Side-chain substitutions in a minibinder against a Bacteroidota outer membrane protein

The target was an outer membrane protein beta-barrel domain-containing protein from Bacteroidota.

Target sequence: MKKVLVALTMILGVSFANAQAYSGKDDAKFQIGANFQDNGTGIGVTYDYGMGENFSIGATAGYVLGVDDAIDADFGDRFDLKARFNANLGSVMQLPDNIDVYPGLNLGLKNFGGHLGTRYFFSDGFGLFAEASVPFAKYKTDNLSEAEDLNNQFVFSFGATFNL

Starting binder sequence: DNDHHEAKELMELLGMSKEALKKLLTTLIDIFKFIVDINEAVIAANEKSNPKLAANAKEGLELSKQQIEFQRSILAQLN

Folding the sequences together gives this model.
């Protein structure tokens, strides 16, 4: 981890000092990325909207691809939609303006869970994000097939984030 | 930032072998290729309906291509 962070800093060059990862109330973010999980990979899109100096709300949608045919997953198994809440801690942690760290909670079609995310902006409008998400509680607790459980997994996500 | 000694500087700073650094660089190149694809899709989907988002994605596209070229230049120093 430490070696990767140092290498990324040296390889990516210097941060843009005037980029702002979270600007408080009315901050609007759009992001697209890949979701990596057990039994598949997927695509996710997210919209977050700043409601205050250190918190935002949003929605994220995901679709799982690359599912083993034996799992026999349909559209409803692969698709997920979540509402979410984020604590935007960049200023509280005194991070550079172009970096934000945002733990949060999410409430989706399949489960209630939590996530931890970070955003790194190269310019005023473009950056990268990485997030880890874990389910805390599934809504269905019966014997779930692997297909029905696709969106009840730990997910690592990364991709591009944009200021709107 | 001399072109042909950055790889040695990275290896020394990180304590990484040549093979480990090659693996890191190829992974980073793949990551930024994926980011290029995202930016191209965002441009294509939004150029007419949301010019600000499309402009941000055009900037992201250029920055991502620059990162790939830089990472490839370091990777070439290791061969």
């Amino acid at each position: 981890m430490k070696k990767v962070l140092v290498a990324l800093t040296m390889i990516l060059g210097v941060s843009f000092a005037n980029a702002q990862a979270y600007s408080g109330k009315d901050d609007a973010k759009f992001q697209i990325g890949a979701n990596f999980q057990d039994n598949g990979t997927g695509i996710g899109v997210t919209y977050d909207y700043g409601m205050g100096e250190n918190f935002s709300i949003g929605a994220t949608a995901g679709y799982v691809l690359g599912v083993d045919d034996a799992i026999d997953a349909d559209f409803g198994d692969r698709f997920d939609l979540k509402a979410r809440f984020n604590a935007n801690l960049g200023s509280v942690m005194q991070l550079p303006d172009n970096i934000d760290v945002y733990p949060g909670l999410n409430l989706g079609l399949k489960n209630f869970g939590g996530h931890l995310g970070t955003r790194y902006f190269f310019s005023d409008g473009f950056g990268l994000f990485a997030e880890a998400s874990v389910p805390f509680a599934k809504y269905k607790t019966d014997n779930l097939s692997e297909a029905e459980d696709l969106n009840n997994q730990f997910v690592f996500s990364f991709g591009a984030t944009f200021n709107l | 930032d001399n072109d042909h000694h950055e790889a040695k500087e990275l290896m020394e700073l990180l304590g990484m072998s040549k093979e480990a650094l090659k693996k890191l660089l190829t992974t980073l190149i793949d990551i930024f290729k994926f980011i290029v694809d995202i930016n191209e899709a965002v441009i294509a989907a939004n150029e007419k309906s949301n010019p600000k988002l499309a402009a941000n994605a055009k900037e992201g596209l250029e920055l991502s291509k620059q990162q790939i070229e830089f990472q490839r230049s370091i990777l070439a120093q290791l061969n």

Nothing here was measured: all structures and outcomes were computed predictions.

The first mutant changed L to R at position 63, in the binder's third helix, and was predicted to weaken binding greatly. L63 had rested against F16 in a target loop, and with arginine the binder could not be placed reliably. A long, charged side chain probably suited this aromatic surface poorly. The starting design was retained.

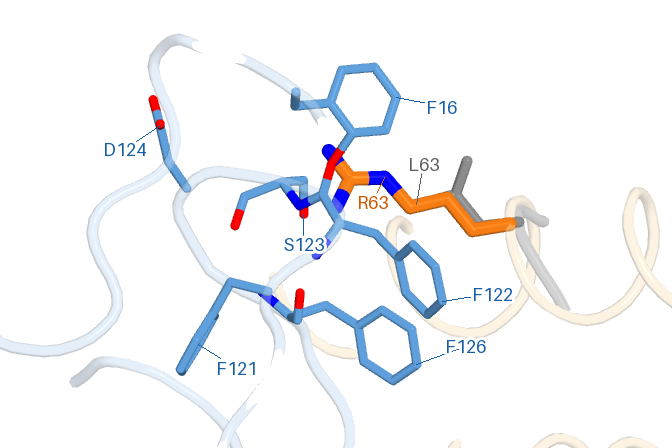
L to R at position 63, overlaid on the earlier pose, with the old side chain gray, the new one orange and target residues, including F16 and F126, blue. Dashes in these pictures mark polar contacts in a single prediction; some don't hold up in repeat predictions, and the text doesn't count them.

The next mutant combined L to E at position 14, L to F at position 28 and A to L at position 57, one in each helix. It underperformed badly in silico and was dropped. The original residues had touched the target's A7, I11 and F162, respectively. No dependable complex emerged, so either added charge or added bulk at these nonpolar contacts could have been responsible.

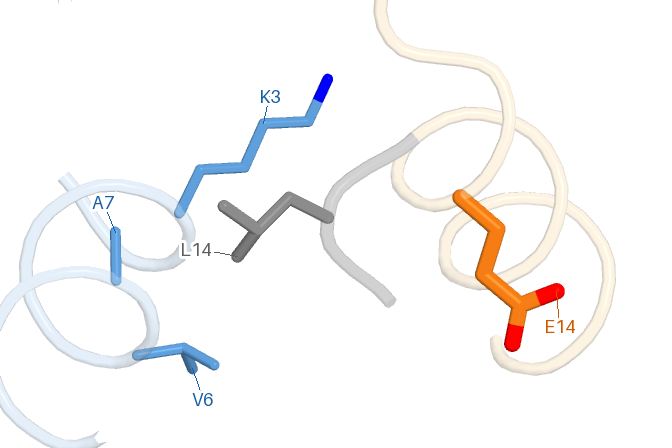
L to E at position 14, overlaid on the earlier pose beside target K3, V6 and A7.

Changing F to I at position 70, in the third helix, was predicted to improve binding. F70 had leaned on I11 in the target's helix, whereas I70 met the nearby loop residue G13. The smaller, branched side chain may have fitted more easily where glycine left the backbone exposed. This became the best design so far.

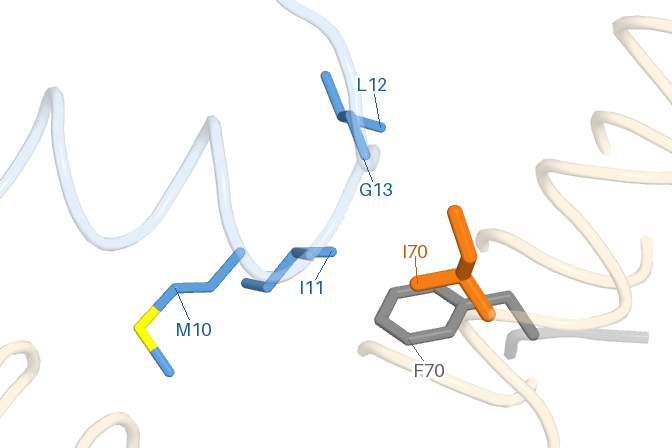
F to I at position 70, with target I11, L12 and G13.

One mutant carried N to L at position 39, N to Q at position 56, Q to E at position 67 and Q to L at position 71. Its predicted affinity was far lower, and it was discarded. Binder N39 had contacted target F126 and F162, while N56 and Q67 had hydrogen-bonded to the target backbone at N163 and L12. Binder Q71 had only grazed the target's helix. Several polar groups changed together, and no reliable structure showed which mattered.

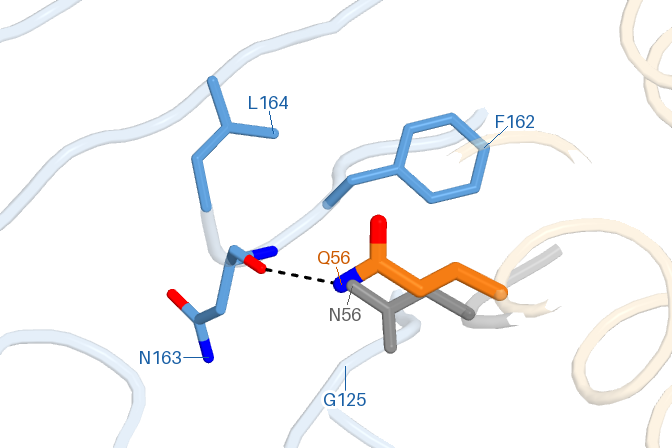
N to Q at position 56, with target G125, F162, N163 and L164.

Together, E to G at position 6, F to L at position 34 and L to K at position 53 were predicted to impair binding severely. Binder E6 had touched target M10, F34 had covered the target's strands at G33, A34 and F158, and L53 had met target F162 and L164. The mutant's placement was uncertain, but glycine could have loosened the first helix, leucine covered less surface than a ring, and lysine brought charge to a hydrophobic patch. None was kept.

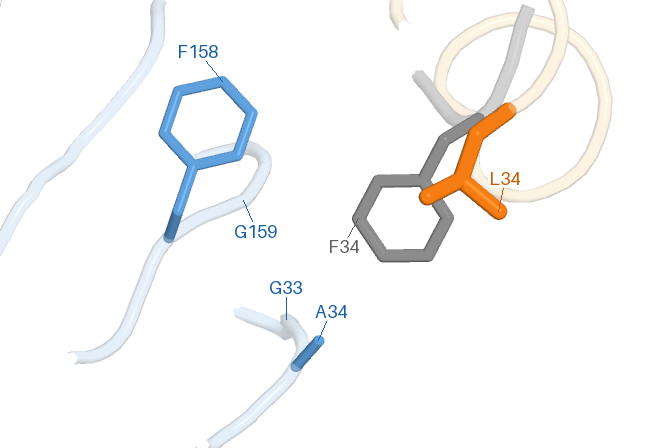
F to L at position 34, overlaid on the earlier pose near target G33, A34 and F158.

The combination of N to Y at position 39, K to L at position 52 and G to Y at position 60 underperformed by a wide margin in silico and was set aside. Binder K52 had hydrogen-bonded to the backbone of target L164, which a leucine side chain could not do. Binder N39 and G60 had both been near target F126, so two tyrosines might have crowded it, although no trustworthy complex confirmed this.

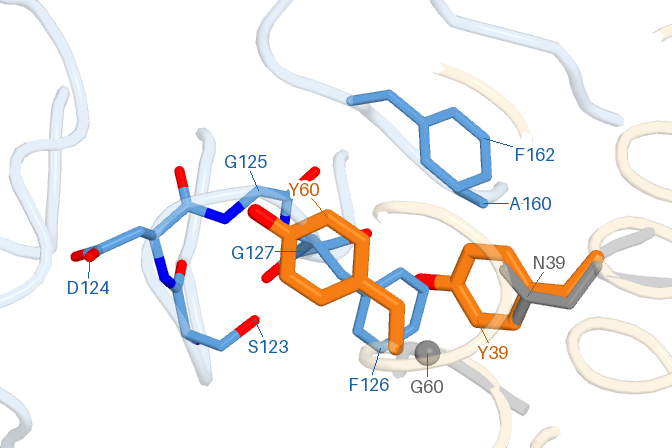
N to Y at position 39 and G to Y at position 60, overlaid on the earlier pose around target F126 and F162.

Substituting L to Q at position 13 left predicted affinity about the same. In the first helix, L13 had lain against target K3, V6 and A7, while Q13 only brushed K3. Binder I70 also lost its contact with target G13. These contacts appeared dispensable, but the substitution was not adopted.

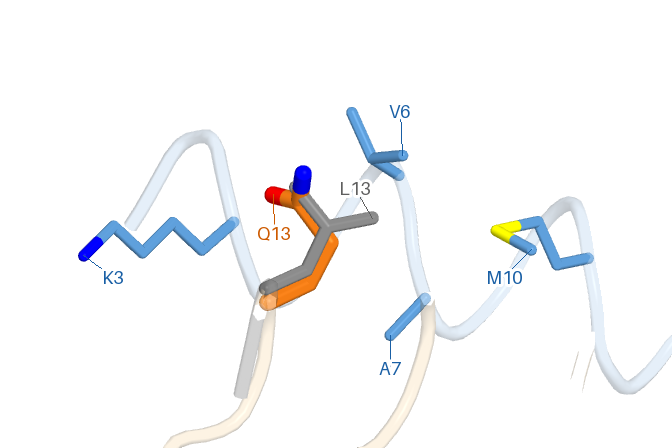
L to Q at position 13, with target K3, V6, A7 and M10.

Next came L to Y at position 13, L to Q at position 24, E to F at position 59 and S to D at position 64. Predicted affinity fell steeply, and the best design so far stood. Phenylalanine could not preserve the hydrogen bond from binder E59 to target S123. Binder L24 and S64 had scarcely reached target I11 and F126, although changing them might have disturbed the binder's own fold. Without a credible complex, these effects could not be separated from that of Y13.

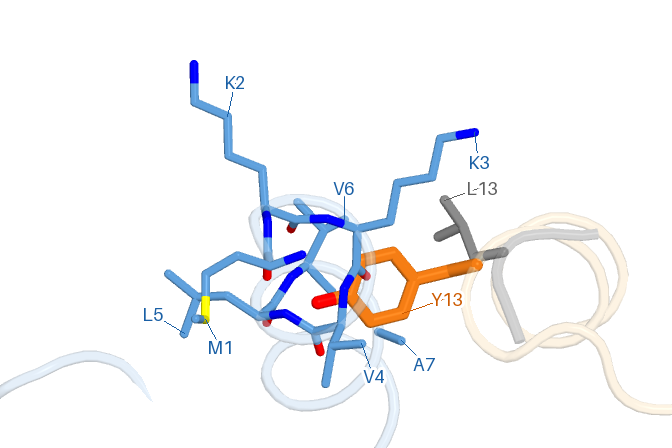
L to Y at position 13, overlaid on the earlier pose near target K3, V6 and A7.

On its own, N to L at position 39 was predicted to weaken binding sharply and was rejected. N39, in the second helix, had sat against target F126 and F162, and leucine gave no well-defined complex. Those aromatic neighbours did not explain the result; perhaps asparagine's shape or polarity mattered. This substitution could have accounted for the earlier loss in the mutant that included it.

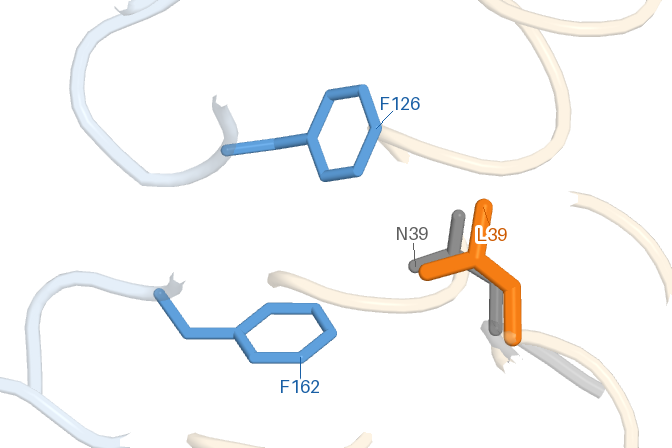
N to L at position 39, with target F126 and F162.

Another mutant joined L to A at position 10, A to E at position 45, N to Q at position 56 and E to A at position 59. It underperformed heavily in silico and was not kept. The alanines shortened side chains that had reached target A7, M10 and I11 from position 10, and target S123 from position 59. Glutamine might have misaligned the hydrogen bond to target N163, while binder A45 had made no consistent contact. With the binding arrangement unresolved, no single cause could be assigned.

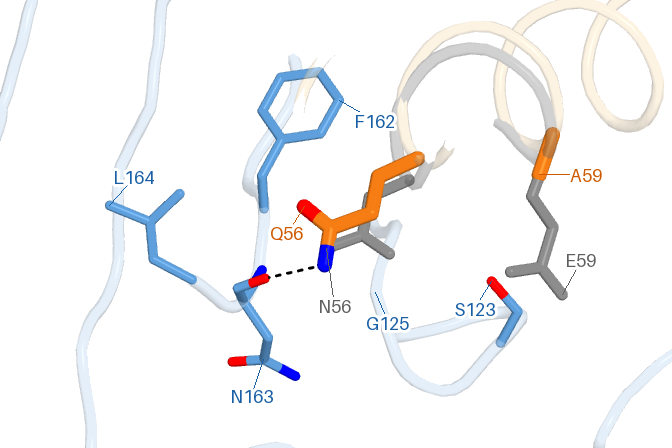
N to Q at position 56 and E to A at position 59, with target S123, G125 and N163.

Tested alone, A to L at position 57 was predicted to impair binding greatly. A57 had lain against target F162, and the leucine mutant found no convincing fit, suggesting room for only a small side chain. This alone could have explained the earlier loss when it accompanied substitutions at positions 14 and 28. Alanine stayed.

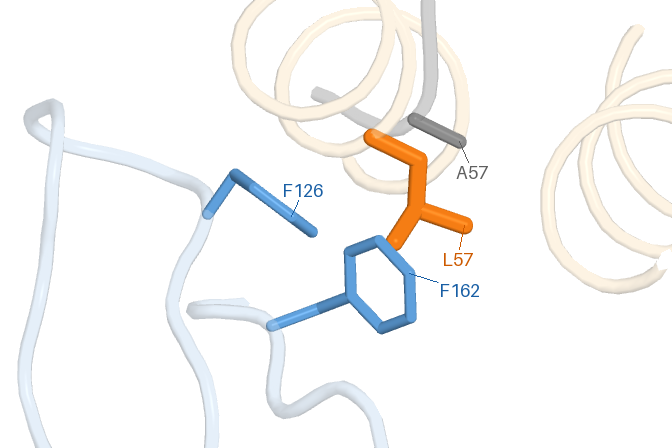
A to L at position 57, overlaid on the earlier pose beside target F126 and F162.

A mutant with E to Y at position 9, I to A at position 31, N to R at position 56 and Q to K at position 71 outperformed the best design so far in silico. Binder Y9 and A31 kept their predecessors' contacts with target M10 and F158. R56 preserved the contact with target G125 and the backbone hydrogen bond to N163, and its longer chain also lay against N163. K71 turned a glancing approach into packing and a backbone hydrogen bond with target I11.

Elsewhere, binder Q67 gained target F122, I38 lost target A160, and N39 lost both aromatic partners. Long hydrogen-bond donors may have suited the target's accessible backbone, but no substitution was isolated. All four were carried forward.

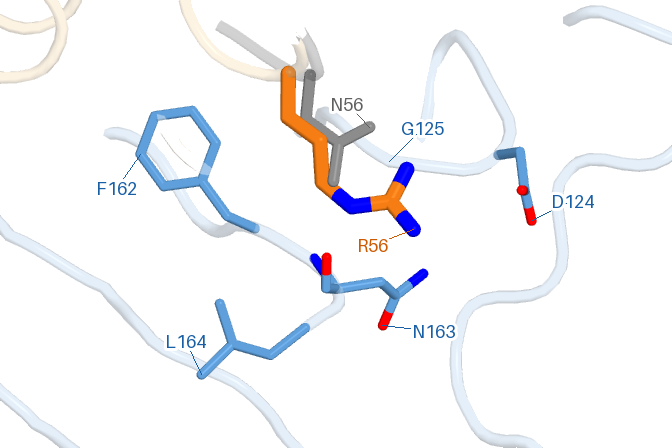
N to R at position 56, with target D124, G125 and N163.

Changing Y to A at position 9 made little difference to predicted binding. Alanine hardly reached target M10, and binder L14 and I38 lost contacts with target A7 and G159, respectively. The ring therefore seemed unlikely to have driven the preceding gain, though Y9 was retained.

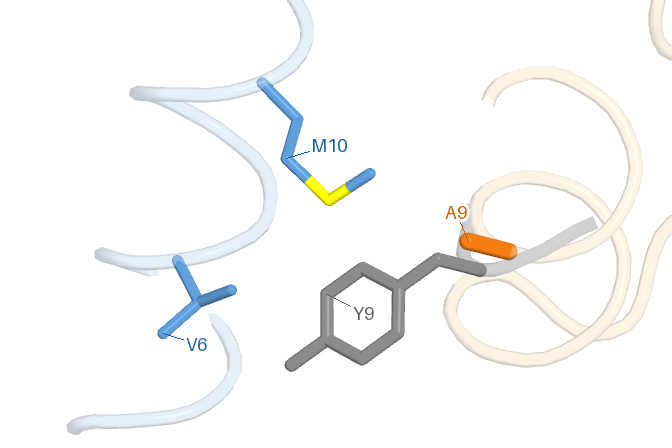
Y to A at position 9, with target V6 and M10.

With L to M at position 10, predicted affinity was higher. Both side chains touched the target's own M10, and the differences lay elsewhere. Binder L28 and I38 gained target I11 and A160, while binder L13 lost target K3 and Q67 lost its packing and hydrogen bond with target L12. Flexible methionine may have let the helices settle differently while keeping the contact hydrophobic. The substitution was kept.

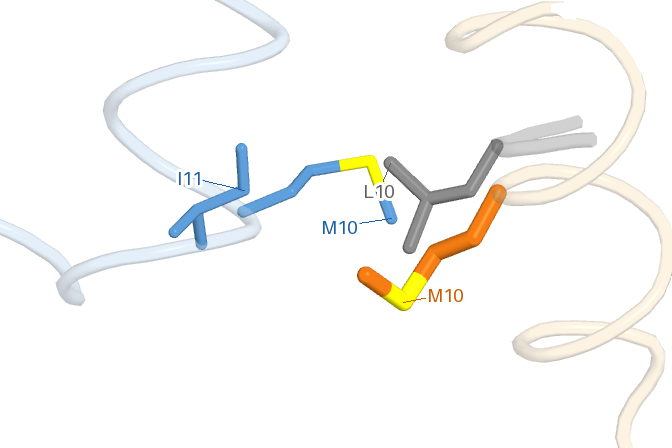
L to M at binder position 10, with target M10 and I11.

Combining Y to E at position 9, F to L at position 34, I to Q at position 38 and G to K at position 60 was predicted to weaken binding drastically. Binder F34 and I38 had covered the target's strands around I32 to A34 and F158 to A160. Shrinking one and making the other polar plausibly spoiled that packing, and lysine might have crowded target F126. No reliable complex was available to check this, and the mutant was dropped.

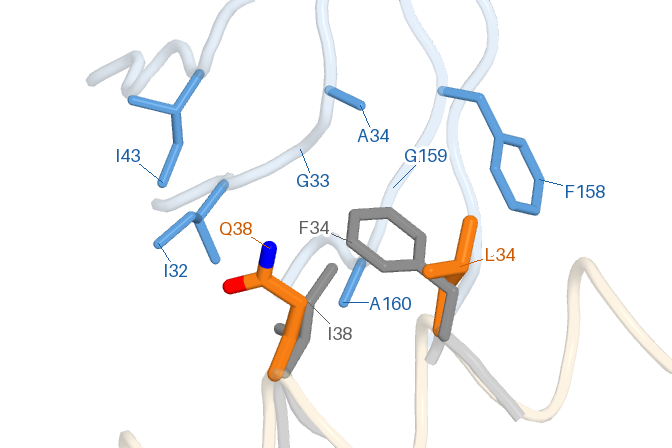
I to Q at position 38 and F to L at position 34, overlaid on the earlier pose near target I32, A34, F158 and A160.

The substitutions L to Q at position 13, D to S at position 30 and Q to N at position 67 were together predicted to strengthen binding. Binder Q13 kept target M10 but gave up V6 and A7, and position 30 had no lasting target contact before or after. The shorter N67 restored the hydrogen bond to the backbone of target L12, and binder N39 regained target F162. The restored bond was a plausible contributor, since Q13 alone had been neutral in an earlier background, but N67 was never tested separately. All three were adopted.

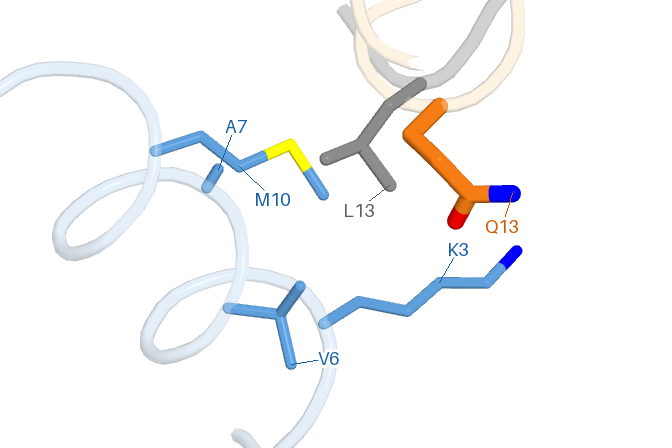
L to Q at position 13, shown among target K3, V6, A7 and M10.

Changing A to S at position 31 left predicted binding essentially unchanged. Serine touched target F158 as alanine had, and binder I35 gained target A160. This second-helix site apparently tolerated a small hydroxyl group without benefiting, so A31 remained.

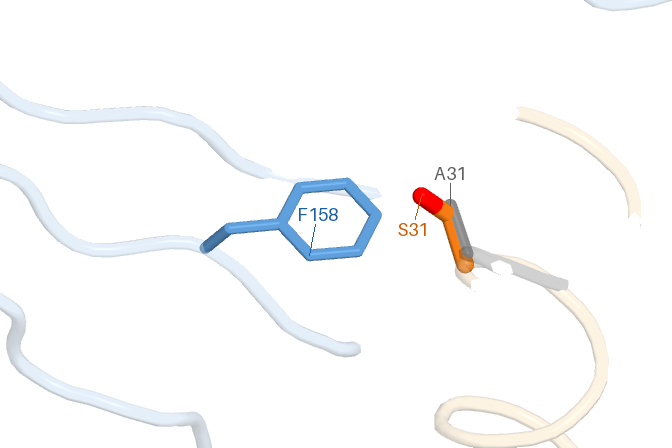
A to S at position 31, with target F158.

The best design overall carried Y9, M10, Q13, S30, A31, R56, N67, I70 and K71. It far outperformed the starting design in silico, and its interface was predicted with confidence.

Final binder sequence: DNDHHEAKYMMEQLGMSKEALKKLLTTLISAFKFIVDINEAVIAANEKSNPKLAARAKEGLELSKQNIEIKRSILAQLN

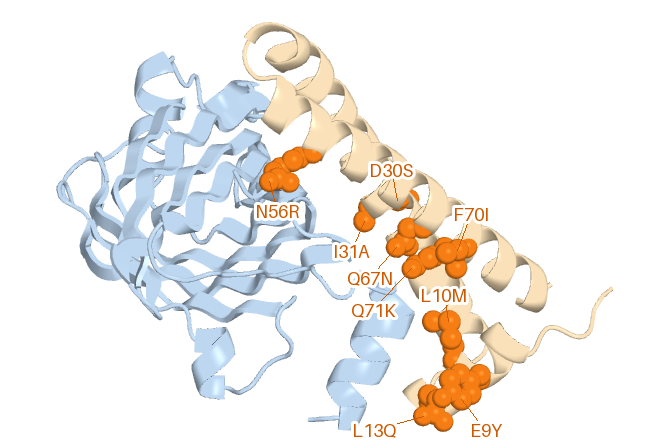
The final complex, with the target pale blue, the binder pale orange and side chains differing from the start as orange spheres.

The predictions favored a hydrophobic binder face against the target's strands. Binder F32, F34, I35 and I38 covered a surface including target I32, A34, F122, F126, L128 and F158. Binder V42, L53 and A57 gathered around target F162, and L63 met target F126. Single substitutions gave the clearest advice: keep position 57 small, retain asparagine over leucine at 39, and avoid arginine at 63. Shrinking F34, making I38 or L53 polar, enlarging G60 and replacing E59 were disfavored only in combinations.

Around that face, the predictions favored designs with hydrogen-bond donors reaching the target backbone: R56 to N163, N67 to L12 and K71 to I11. In the final model, binder R56 also formed a salt bridge with target D124, while E59 hydrogen-bonded to target S123 despite lying near the like charge of D124. Near the target's helix, methionine at binder position 10 and isoleucine at 70 each improved predicted binding, whereas positions 9, 13 and 31 tolerated smaller or more polar side chains.